The target was coenzyme PQQ synthesis protein D (PqqD) from Actinomycetes, possibly just one domain of it: MTFALSPDVSITDVGDGMVLLDERGGRYFQLNETGALVLRRVLAGVAVDAVVAELRDRHPDAAGRVADDVSGIIDSLCAAEVVVR

The starting binder was an antibody Fv: VH: EVQLQESGPSLVKPSQTLSLTCSVTGDSVTSLGVSWIRKFPGNKLEYMGYINQSGNTLYHPSLKSRISITRDTSKNQYYLQLNSVTTEDTATYYCASFPKHVWGAGTTVTVSS VL: DIVLTQSPATLSVTPGDSVSLSCRASQSVGDDLHWYQQKSHESPRLLIKYASRLSSGIPSRFSGSGSGTDFTLSINSVETEDFGMYFCQQFFYALYTFGGGTKLEIK

Predicted complex (target, then binder):
């Protein structure tokens, strides 16, 4: 497993997305369907390449930007200290 | 195209270790993880475990004390070890890559005296 | 663990019949559910991905529906090559699980 949820961060599924509550910092974050999927996969130990492959399979018309979008989502979550590597 | 093929002994005695190899050929997909699945004689499928591209593993809890999944990236090979087998481990064993939706042909292993 | 319960365990039908196979998850898996067909002495074949999307090369008589906890695989006008085992599989959690299967057999 290469990613973990930071301590004091909790997840609530909301429809197809999710809400992250950082109780230590008093912040919340909303993830849309794609962000929620990416986070679920990486927290479960799925390799980033496999997440990219899944999203390309789901959305062939968007395949060219998937790798950058996935990287951007993960980098943003790590920068906010919601996720640790 | 990517192809996976299982190999190993077809007969293993109880209490021994079952060792299988999954060989990957075709396009270079060694950066993707490989799963091991088995099908019992009653046609039930069990997801045994997974090794990701970083070498991290995830095992089914019922097998965690007996299973080991490893790899040799220089050979494009993935390995399954299942220790202390019993007749209940008799099954057809598959390796698969779920991101590519590709399964090996399977290899049948009988555990018998 | 997410348990997938398939019903019925066995369907006996005549070619030309239309059938529906059920898969129920013990908790929501969104649309992270695949359907596989496995014929004797063959590896599993992906039929439906993401609950409802027909896999490449699969005849249009196959379709999938449902989300969350209740999923259905439908076969319109069963053909003789359709007999075999059908499995659902969830991948919402990293430890994937399979349903117990439905055997489709000739009456």
């Amino acid at each position: 497993m290469t990613f973990a949820l930071s301590p004091d961060v909790s997840i609530t599924d909301v429809g197809d997305g999710m809400v992250l509550l950082d109780e230590r910092g008093g912040r919340y974050f909303q993830l849309n369907e794609t962000g929620a999927l990416v986070l679920r996969r990486v927290l479960a130990g799925v390799a980033v390449d496999a997440v990219v492959a899944e999203l390309r399979d789901r959305h062939p018309d968007a395949a060219g930007r998937v790798a950058d979008d996935v990287s951007g989502i993960i980098d943003s979550l790590c920068a906010a200290e919601v996720v640790v590597r | 195209e990517v192809q996976l093929q299982e190999s190993g002994p077809s007969l293993v005695k109880p209490s021994q270790t079952l060792s299988l190899t999954c060989s990957v050929t075709g396009d270079s997909v060694t950066s993707l993880g490989v799963s091991w699945i088995r099908k019992f004689p009653g046609n039930k499928l069990e997801y045994m475990g997974y090794i990701n591209q970083s070498g991290n593993t995830l095992y089914h809890p019922s097998l965690k004390s007996r299973i080991s999944i490893t790899r040799d990236t220089s050979k494009n090979q993935y390995y399954l070890q299942l220790n202390s087998v019993t007749t209940e481990d008799t099954a057809t064993y598959y390796c698969a890559s779920f991101p590519k939706h590709v399964w090996g042909a399977g290899t049948t292993v009988t555990v018998s005296s | 663990d997410i348990v997938l319960t398939q019903s019925p365990a066995t369907l006996s039908v005549t070619p030309g019949d239309s059938v529906s196979l059920s898969c129920r998850a013990s908790q929501s898996v969104g649309d992270d559910l695949h359907w596989y067909q496995q014929k004797s002495h063959e590896s599993p074949r992906l039929l439906i991905k993401y609950a409802s999307r027909l896999s490449s090369g699969i005849p249009s008589r196959f379709s999938g529906s449902g989300s969350g906890t209740d999923f259905t695989l439908s076969i319109n006008s069963v053909e003789t090559e359709d007999f075999g085992m059908y499995f659902c599989q969830q991948f919402f959690y990293a430890l994937y699980t399979f349903g117990g299967g439905t055997k489709l057999e000739i009456k």

The site was mostly helical, with Arg40 and Arg41 leading through Ala44, Gly45 and Val46 to an acid-rich stretch from Asp49 to Arg58. I'll mark the binder's heavy and light chains H: and L:, numbering each sequentially, and leave target residues unprefixed. Every structure and binding outcome here was computed rather than measured.

## Trial 1: H:31 and L:92

We began with H:Ser31 to Lys and L:Phe92 to Gly. The serine grazed Asp49, and the phenylalanine rested against Arg40. Together, these probably impaired binding. No reliable pose emerged. Glycine would leave nothing to cover the arginine's long side chain, though the lysine may also have mattered.

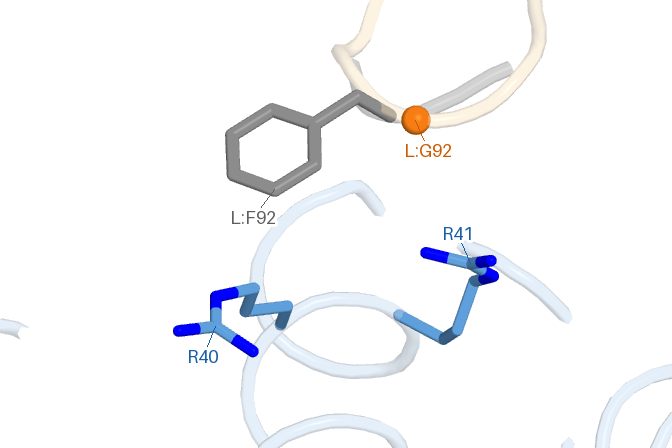
L:Phe92 to Gly beside Arg40 and Arg41, with the old side chain gray, the new residue orange and the target blue. These views use one predicted model apiece and draw its polar contacts as dashes; the text follows the consensus of the predictions, so the two can differ.

## Trial 2: Neighbors in CDR-L3

Next came L:Phe91 to Ser and L:Phe92 to Asp. The first ring brushed Arg41, Glu54 and Arg58, while the second lay on Arg40. Predicted affinity was lower than for the current lead, still the starting design. The complex was uncertain, but apparently an acid near the arginines could not make up for losing two rings.

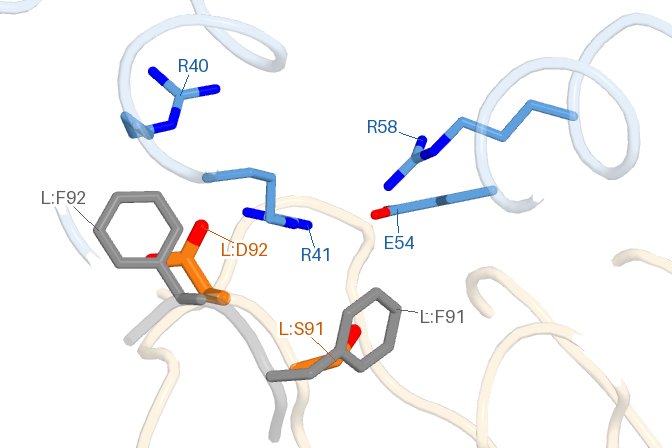
L:Phe91 to Ser and L:Phe92 to Asp, with Arg40, Arg41, Glu54 and Arg58.

## Trial 3: H:56 and L:91

This trial paired H:Asn56 to Thr with L:Phe91 to Glu. The asparagine skimmed Met1 and Thr2, and the ring lightly met Arg41, Glu54 and Arg58. Against the current lead, the pair likely lost on binding. Without a dependable pose, I can only suggest that L:91 prefers a nonpolar side chain; neither substitution was tested alone.

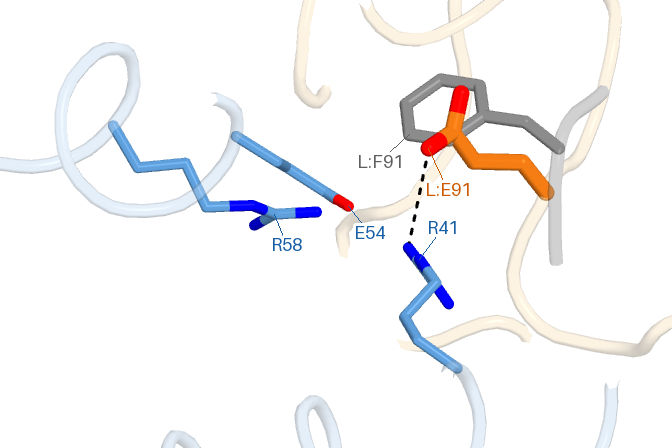
L:Phe91 to Glu among Arg41, Glu54 and Arg58.

## Trial 4: The CDR-L2 tyrosine

L:Tyr50 to Phe altered a residue that lay across Glu54, Asp57 and Arg58 and hydrogen-bonded to Asp57. The substitution probably weakened binding, and the model could not place the variant with confidence. Only a hydroxyl had gone, which suggests that the bond to Asp57 mattered.

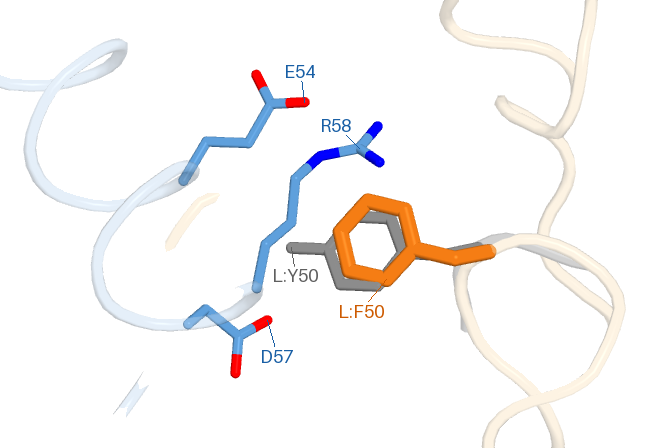
L:Tyr50 to Phe, overlaid on the earlier pose with Glu54, Asp57 and Arg58.

## Trial 5: H:98 and L:31

Here the substitutions were H:Phe98 to Tyr and L:Asp31 to Arg. The phenylalanine had no consistent target contact, while the aspartate formed a salt bridge with Arg58. Predicted affinity was higher, and this became the current lead.

The tyrosine brushed Arg41, Val46, Ala50 and Glu54, and the arginine grazed Asp16 and Glu33. H:Pro99 gained packing on Glu54, and the L:Phe92 backbone hydrogen-bonded to Arg40 and Arg41. L:Asp32 lost both its bridge to Arg41 and its unfavorable closeness to Glu54, while L:Ala94 loosened from Ala44. The gain may have come from this broader reseating, so neither substitution gets sole credit.

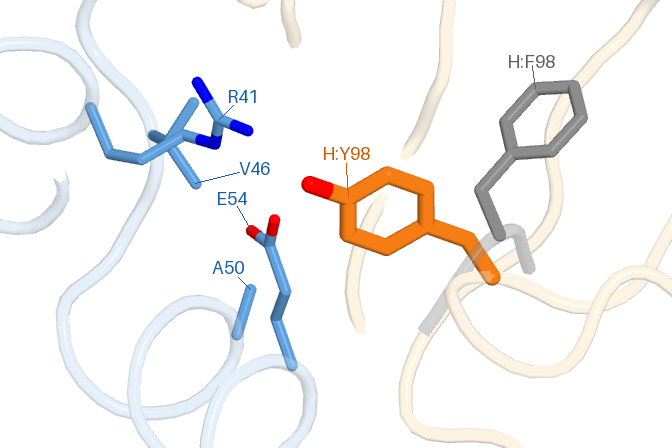
H:Phe98 to Tyr near Arg41, Val46, Ala50 and Glu54.

## Trial 6: H:58 and L:50

H:Leu58 to Glu came with L:Tyr50 to Val. The leucine just reached Ala44 and Val46; the tyrosine bonded to Asp57 and leaned on Arg58. Against the current lead, this likely lost by a wide margin, and no credible pose emerged. Valine lacks both hydroxyl and ring, and a charge beside nonpolar residues may have added to the cost.

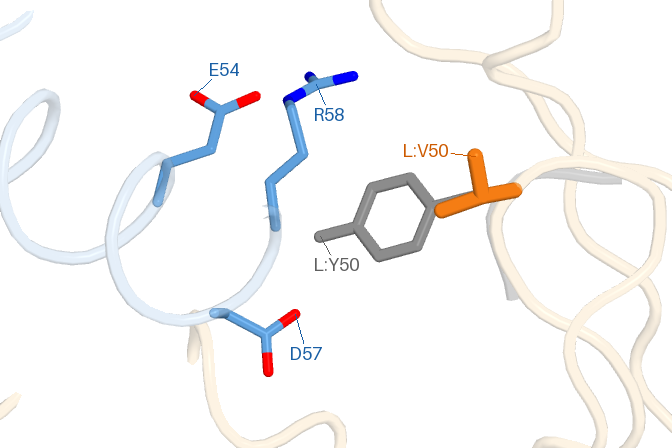
L:Tyr50 to Val, superimposed on the earlier pose with Glu54, Asp57 and Arg58.

## Trial 7: H:58 and L:32

Then came H:Leu58 to Phe and L:Asp32 to Trp. The leucine skimmed Ala44 and Val46, and the aspartate paired with Arg58 despite nearby Glu33. These probably impaired binding severely. The pose was unresolved, but a lost salt bridge or crowding by either ring could explain it.

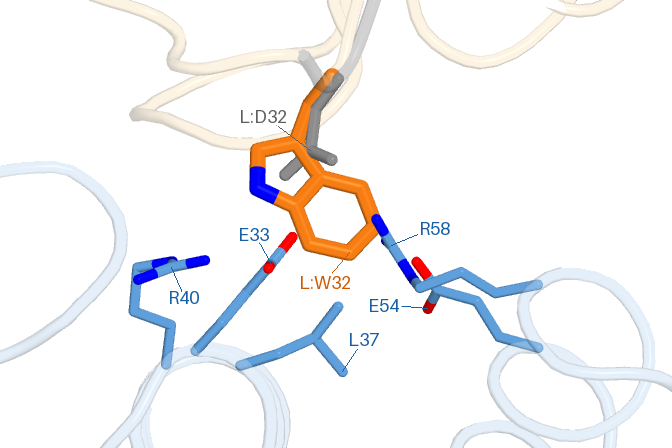
L:Asp32 to Trp, overlaid on the earlier pose with Glu33, Leu37, Arg40, Glu54 and Arg58.

## Trial 8: H:99 and L:32

This trial combined H:Pro99 to Val with L:Asp32 to Ser. The proline sat against Ala53 and Glu54, and the aspartate bridged to Arg58. Predicted affinity was far lower, with no trustworthy pose. Serine, like tryptophan, cannot supply the negative charge, although replacing the proline could itself have been responsible.

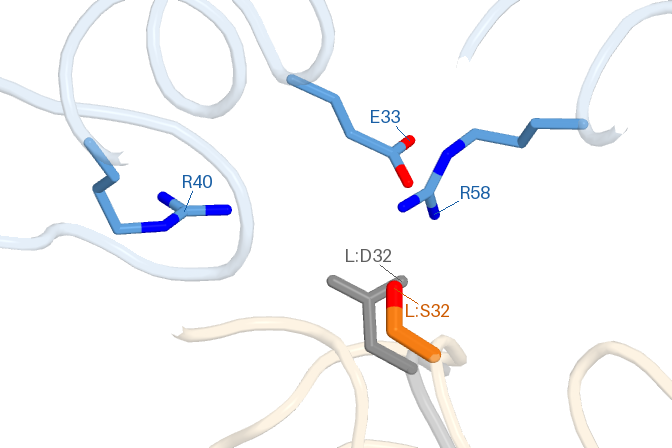
L:Asp32 to Ser, placed on the earlier pose with Glu33, Arg40 and Arg58.

## Trial 9: The CDR-L3 alanine

L:Ala94 to Ile changed a residue in only slight contact with Arg41, Ala44 and Val46. Against the current lead, it likely won on binding, and it was carried forward. Isoleucine packed onto Ala44 and Val46, presumably covering a hydrophobic patch that alanine's methyl could hardly reach.

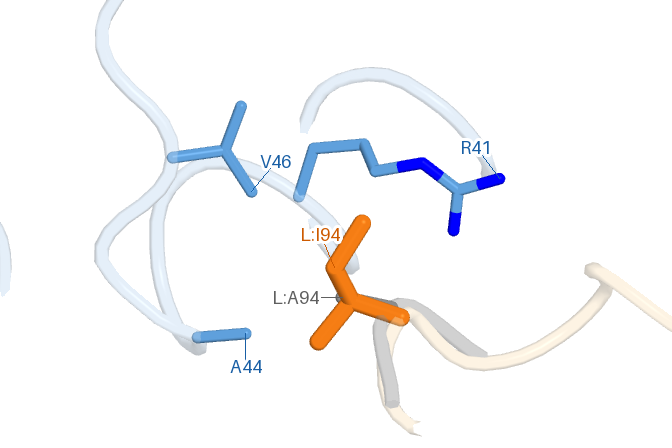
L:Ala94 to Ile beside Arg41, Ala44 and Val46.

## Trial 10: Two positions in CDR-H2

Next were H:Tyr50 to Asn and H:Asn56 to Thr, whose original side chains rested on Ala50 and Ala47, respectively. The pair probably harmed binding greatly, and the model found no convincing arrangement. Losing the broad tyrosine ring is a plausible cause, but the threonine cannot be ruled out.

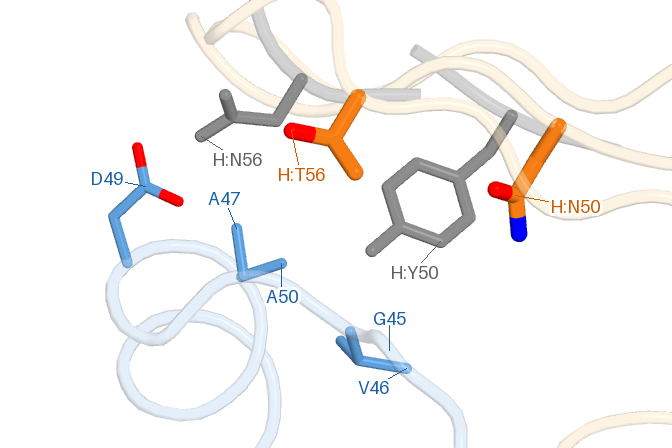
H:Tyr50 to Asn and H:Asn56 to Thr, with Gly45, Val46, Ala47, Asp49 and Ala50.

## Trial 11: The CDR-H3 tyrosine

H:Tyr98 to Val replaced a residue that by now packed on Ala50 and hydrogen-bonded to Glu54. Predicted affinity fell far below the current lead's, and the pose was uncertain. Valine has neither the reach nor the hydroxyl; together with the earlier phenylalanine, this suggests that the position benefits from both.

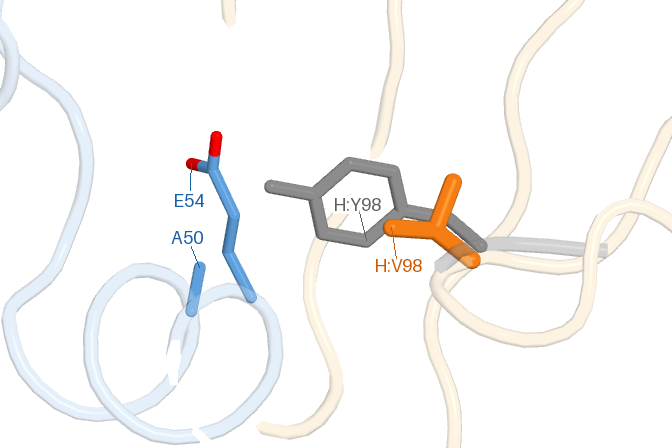
H:Tyr98 to Val, overlaid on the earlier pose with Ala50 and Glu54.

## Trial 12: H:33 and L:53

H:Gly33 to Leu accompanied L:Arg53 to Ile. The glycine had no lasting target contact, while the arginine hydrogen-bonded to the backbone of Asp57 and Arg58. Against the current lead, the pair likely won, and it took over.

The leucine grazed Val46, and the isoleucine packed on Arg58. H:Ser31 gained a hydrogen bond to Asp49, H:Tyr98 packed on Glu54 and H:Pro99 on Ala50, while L:Asp32 was no longer close to Glu33. A snugger overall fit may have outweighed the lost backbone bonds, though we cannot divide the credit.

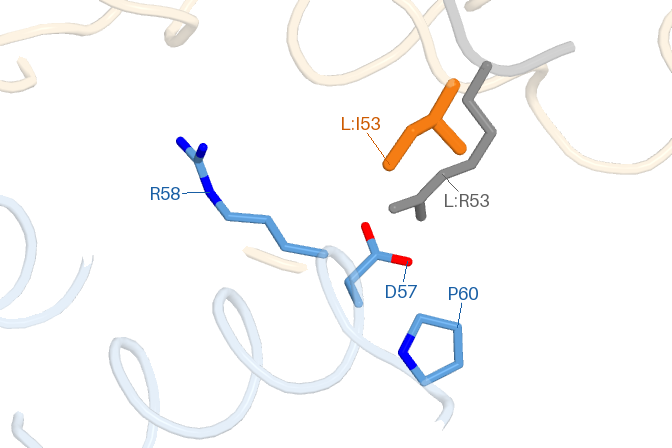
L:Arg53 to Ile near Asp57, Arg58 and Pro60.

## Trial 13: H:53 and L:55

The substitutions here were H:Gln53 to Ala and L:Ser55 to Ala. Neither original residue held a steady target contact in the current lead. They probably made little difference to binding and were not kept. H:Ala53 merely brushed Gly45 and Ala47, and L:Ala55 stayed clear, consistent with both positions being peripheral.

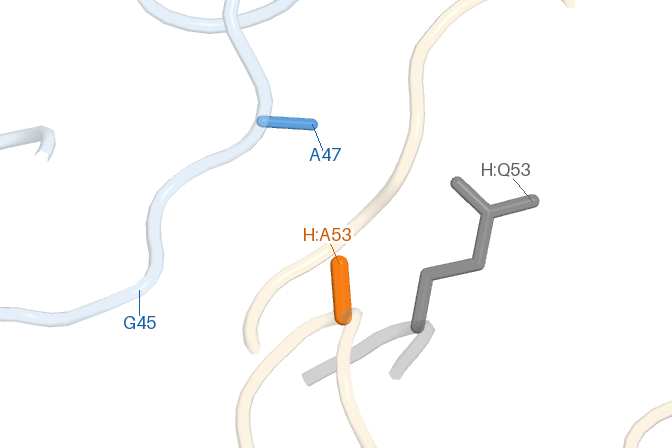
H:Gln53 to Ala near Gly45 and Ala47, with the old binder overlaid on the new pose.

## Trial 14: H:29 and H:99

H:Val29 to Ile was combined with H:Pro99 to Ala. The valine made no regular target contact, whereas the proline lay against Ala50, Ala53 and Glu54. Predicted affinity was much lower, with no reliable pose. The proline was the likelier cause, since it touched the helix directly.

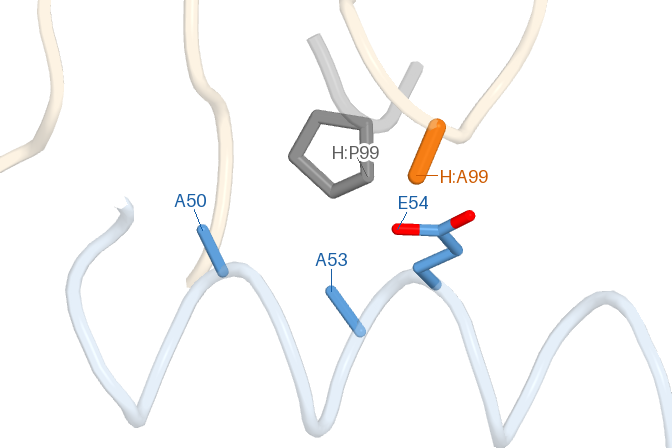
H:Pro99 to Ala with Ala50, Ala53 and Glu54.

## Trial 15: H:99 alone

H:Pro99 to Ala was then tried by itself, at the same contact with Ala50, Ala53 and Glu54. Against the current lead, it likely lost heavily. Alanine retained only the packing on Ala53. H:Tyr98 lost its hydrogen bond and packing with Glu54, and H:Ser31 its bond to Asp49. Proline's rigid ring probably both fitted the helix and positioned its neighbor, which would also account for valine faring badly.

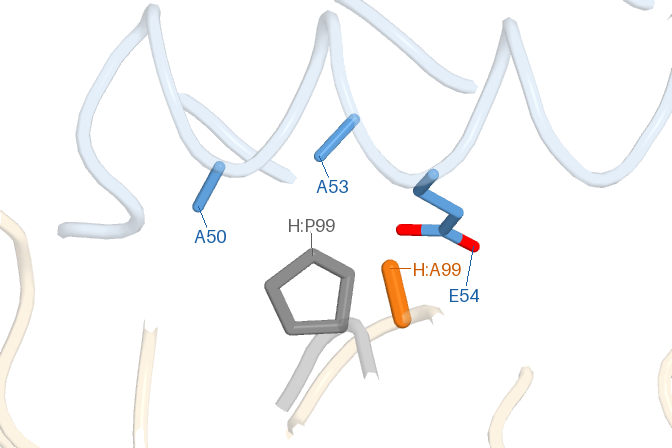
The single substitution H:Pro99 to Ala beside Ala50, Ala53 and Glu54.

## Trial 16: H:34 and L:30

H:Val34 to Trp came with L:Gly30 to Val, at two positions without steady target contacts. These probably impaired binding greatly. The new valine packed on Asp16 and Glu33, the tryptophan stayed off the target, and H:Ser31 lost its bond to Asp49. The contacts hardly explain so large a drop; loop distortion is one possibility.

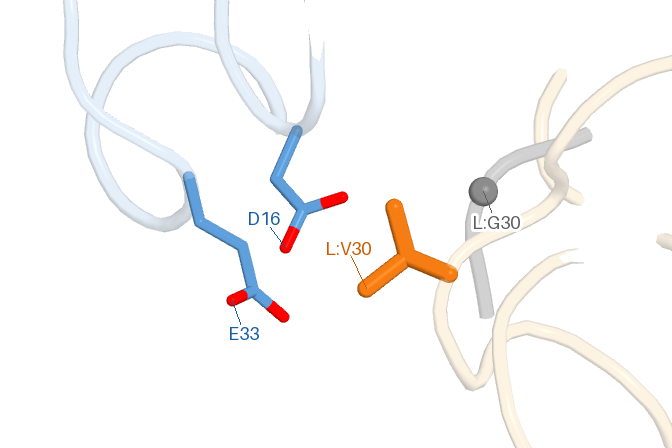
L:Gly30 to Val beside Asp16 and Glu33.

## The design and its target

The best design overall came from trial 12: VH: EVQLQESGPSLVKPSQTLSLTCSVTGDSVTSLLVSWIRKFPGNKLEYMGYINQSGNTLYHPSLKSRISITRDTSKNQYYLQLNSVTTEDTATYYCASYPKHVWGAGTTVTVSS VL: DIVLTQSPATLSVTPGDSVSLSCRASQSVGRDLHWYQQKSHESPRLLIKYASILSSGIPSRFSGSGSGTDFTLSINSVETEDFGMYFCQQFFYILYTFGGGTKLEIK

It carried H:Gly33 to Leu, H:Phe98 to Tyr, L:Asp31 to Arg, L:Arg53 to Ile and L:Ala94 to Ile. Its predicted binding was far better than at the start, with moderate confidence in the interface.

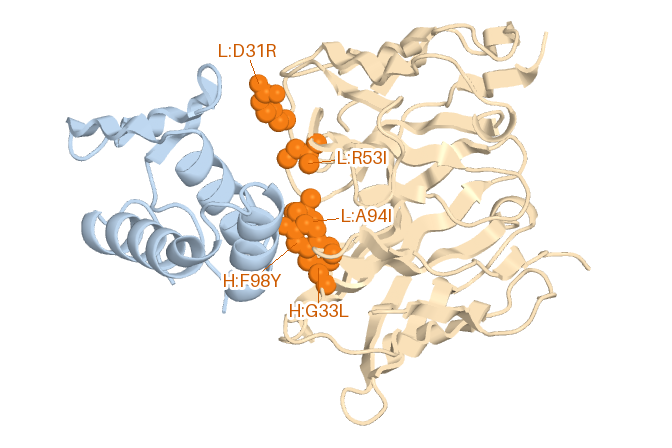
The whole final complex, with the target pale blue, the binder pale orange and side chains that differ from the start as orange spheres.

So what did this target want? The predictions favored tyrosines that both packed and hydrogen-bonded to its acids, H:Tyr98 at Glu54 and L:Tyr50 at Asp57. They favored proline at H:99 against Ala50 and Ala53, and a larger hydrophobic side chain at L:94 over Ala44 and Val46. Those four preferences had support from single substitutions.

Less directly, they favored an acid at L:32, which finally bridged Arg40, Arg41 and Arg58, aromatic rings at L:91 and L:92 against Arg41 and Arg40, and isoleucine at L:53 on Arg58. In the final model, H:Ser31 also bonded to Asp49, H:Tyr50 to the Ala44 backbone, and L:Lys49 paired with Asp57.

The predictions argued against stripping those rings or tyrosine hydroxyls, replacing the proline, neutralizing L:32, or adding bulk at H:34 and L:30 together.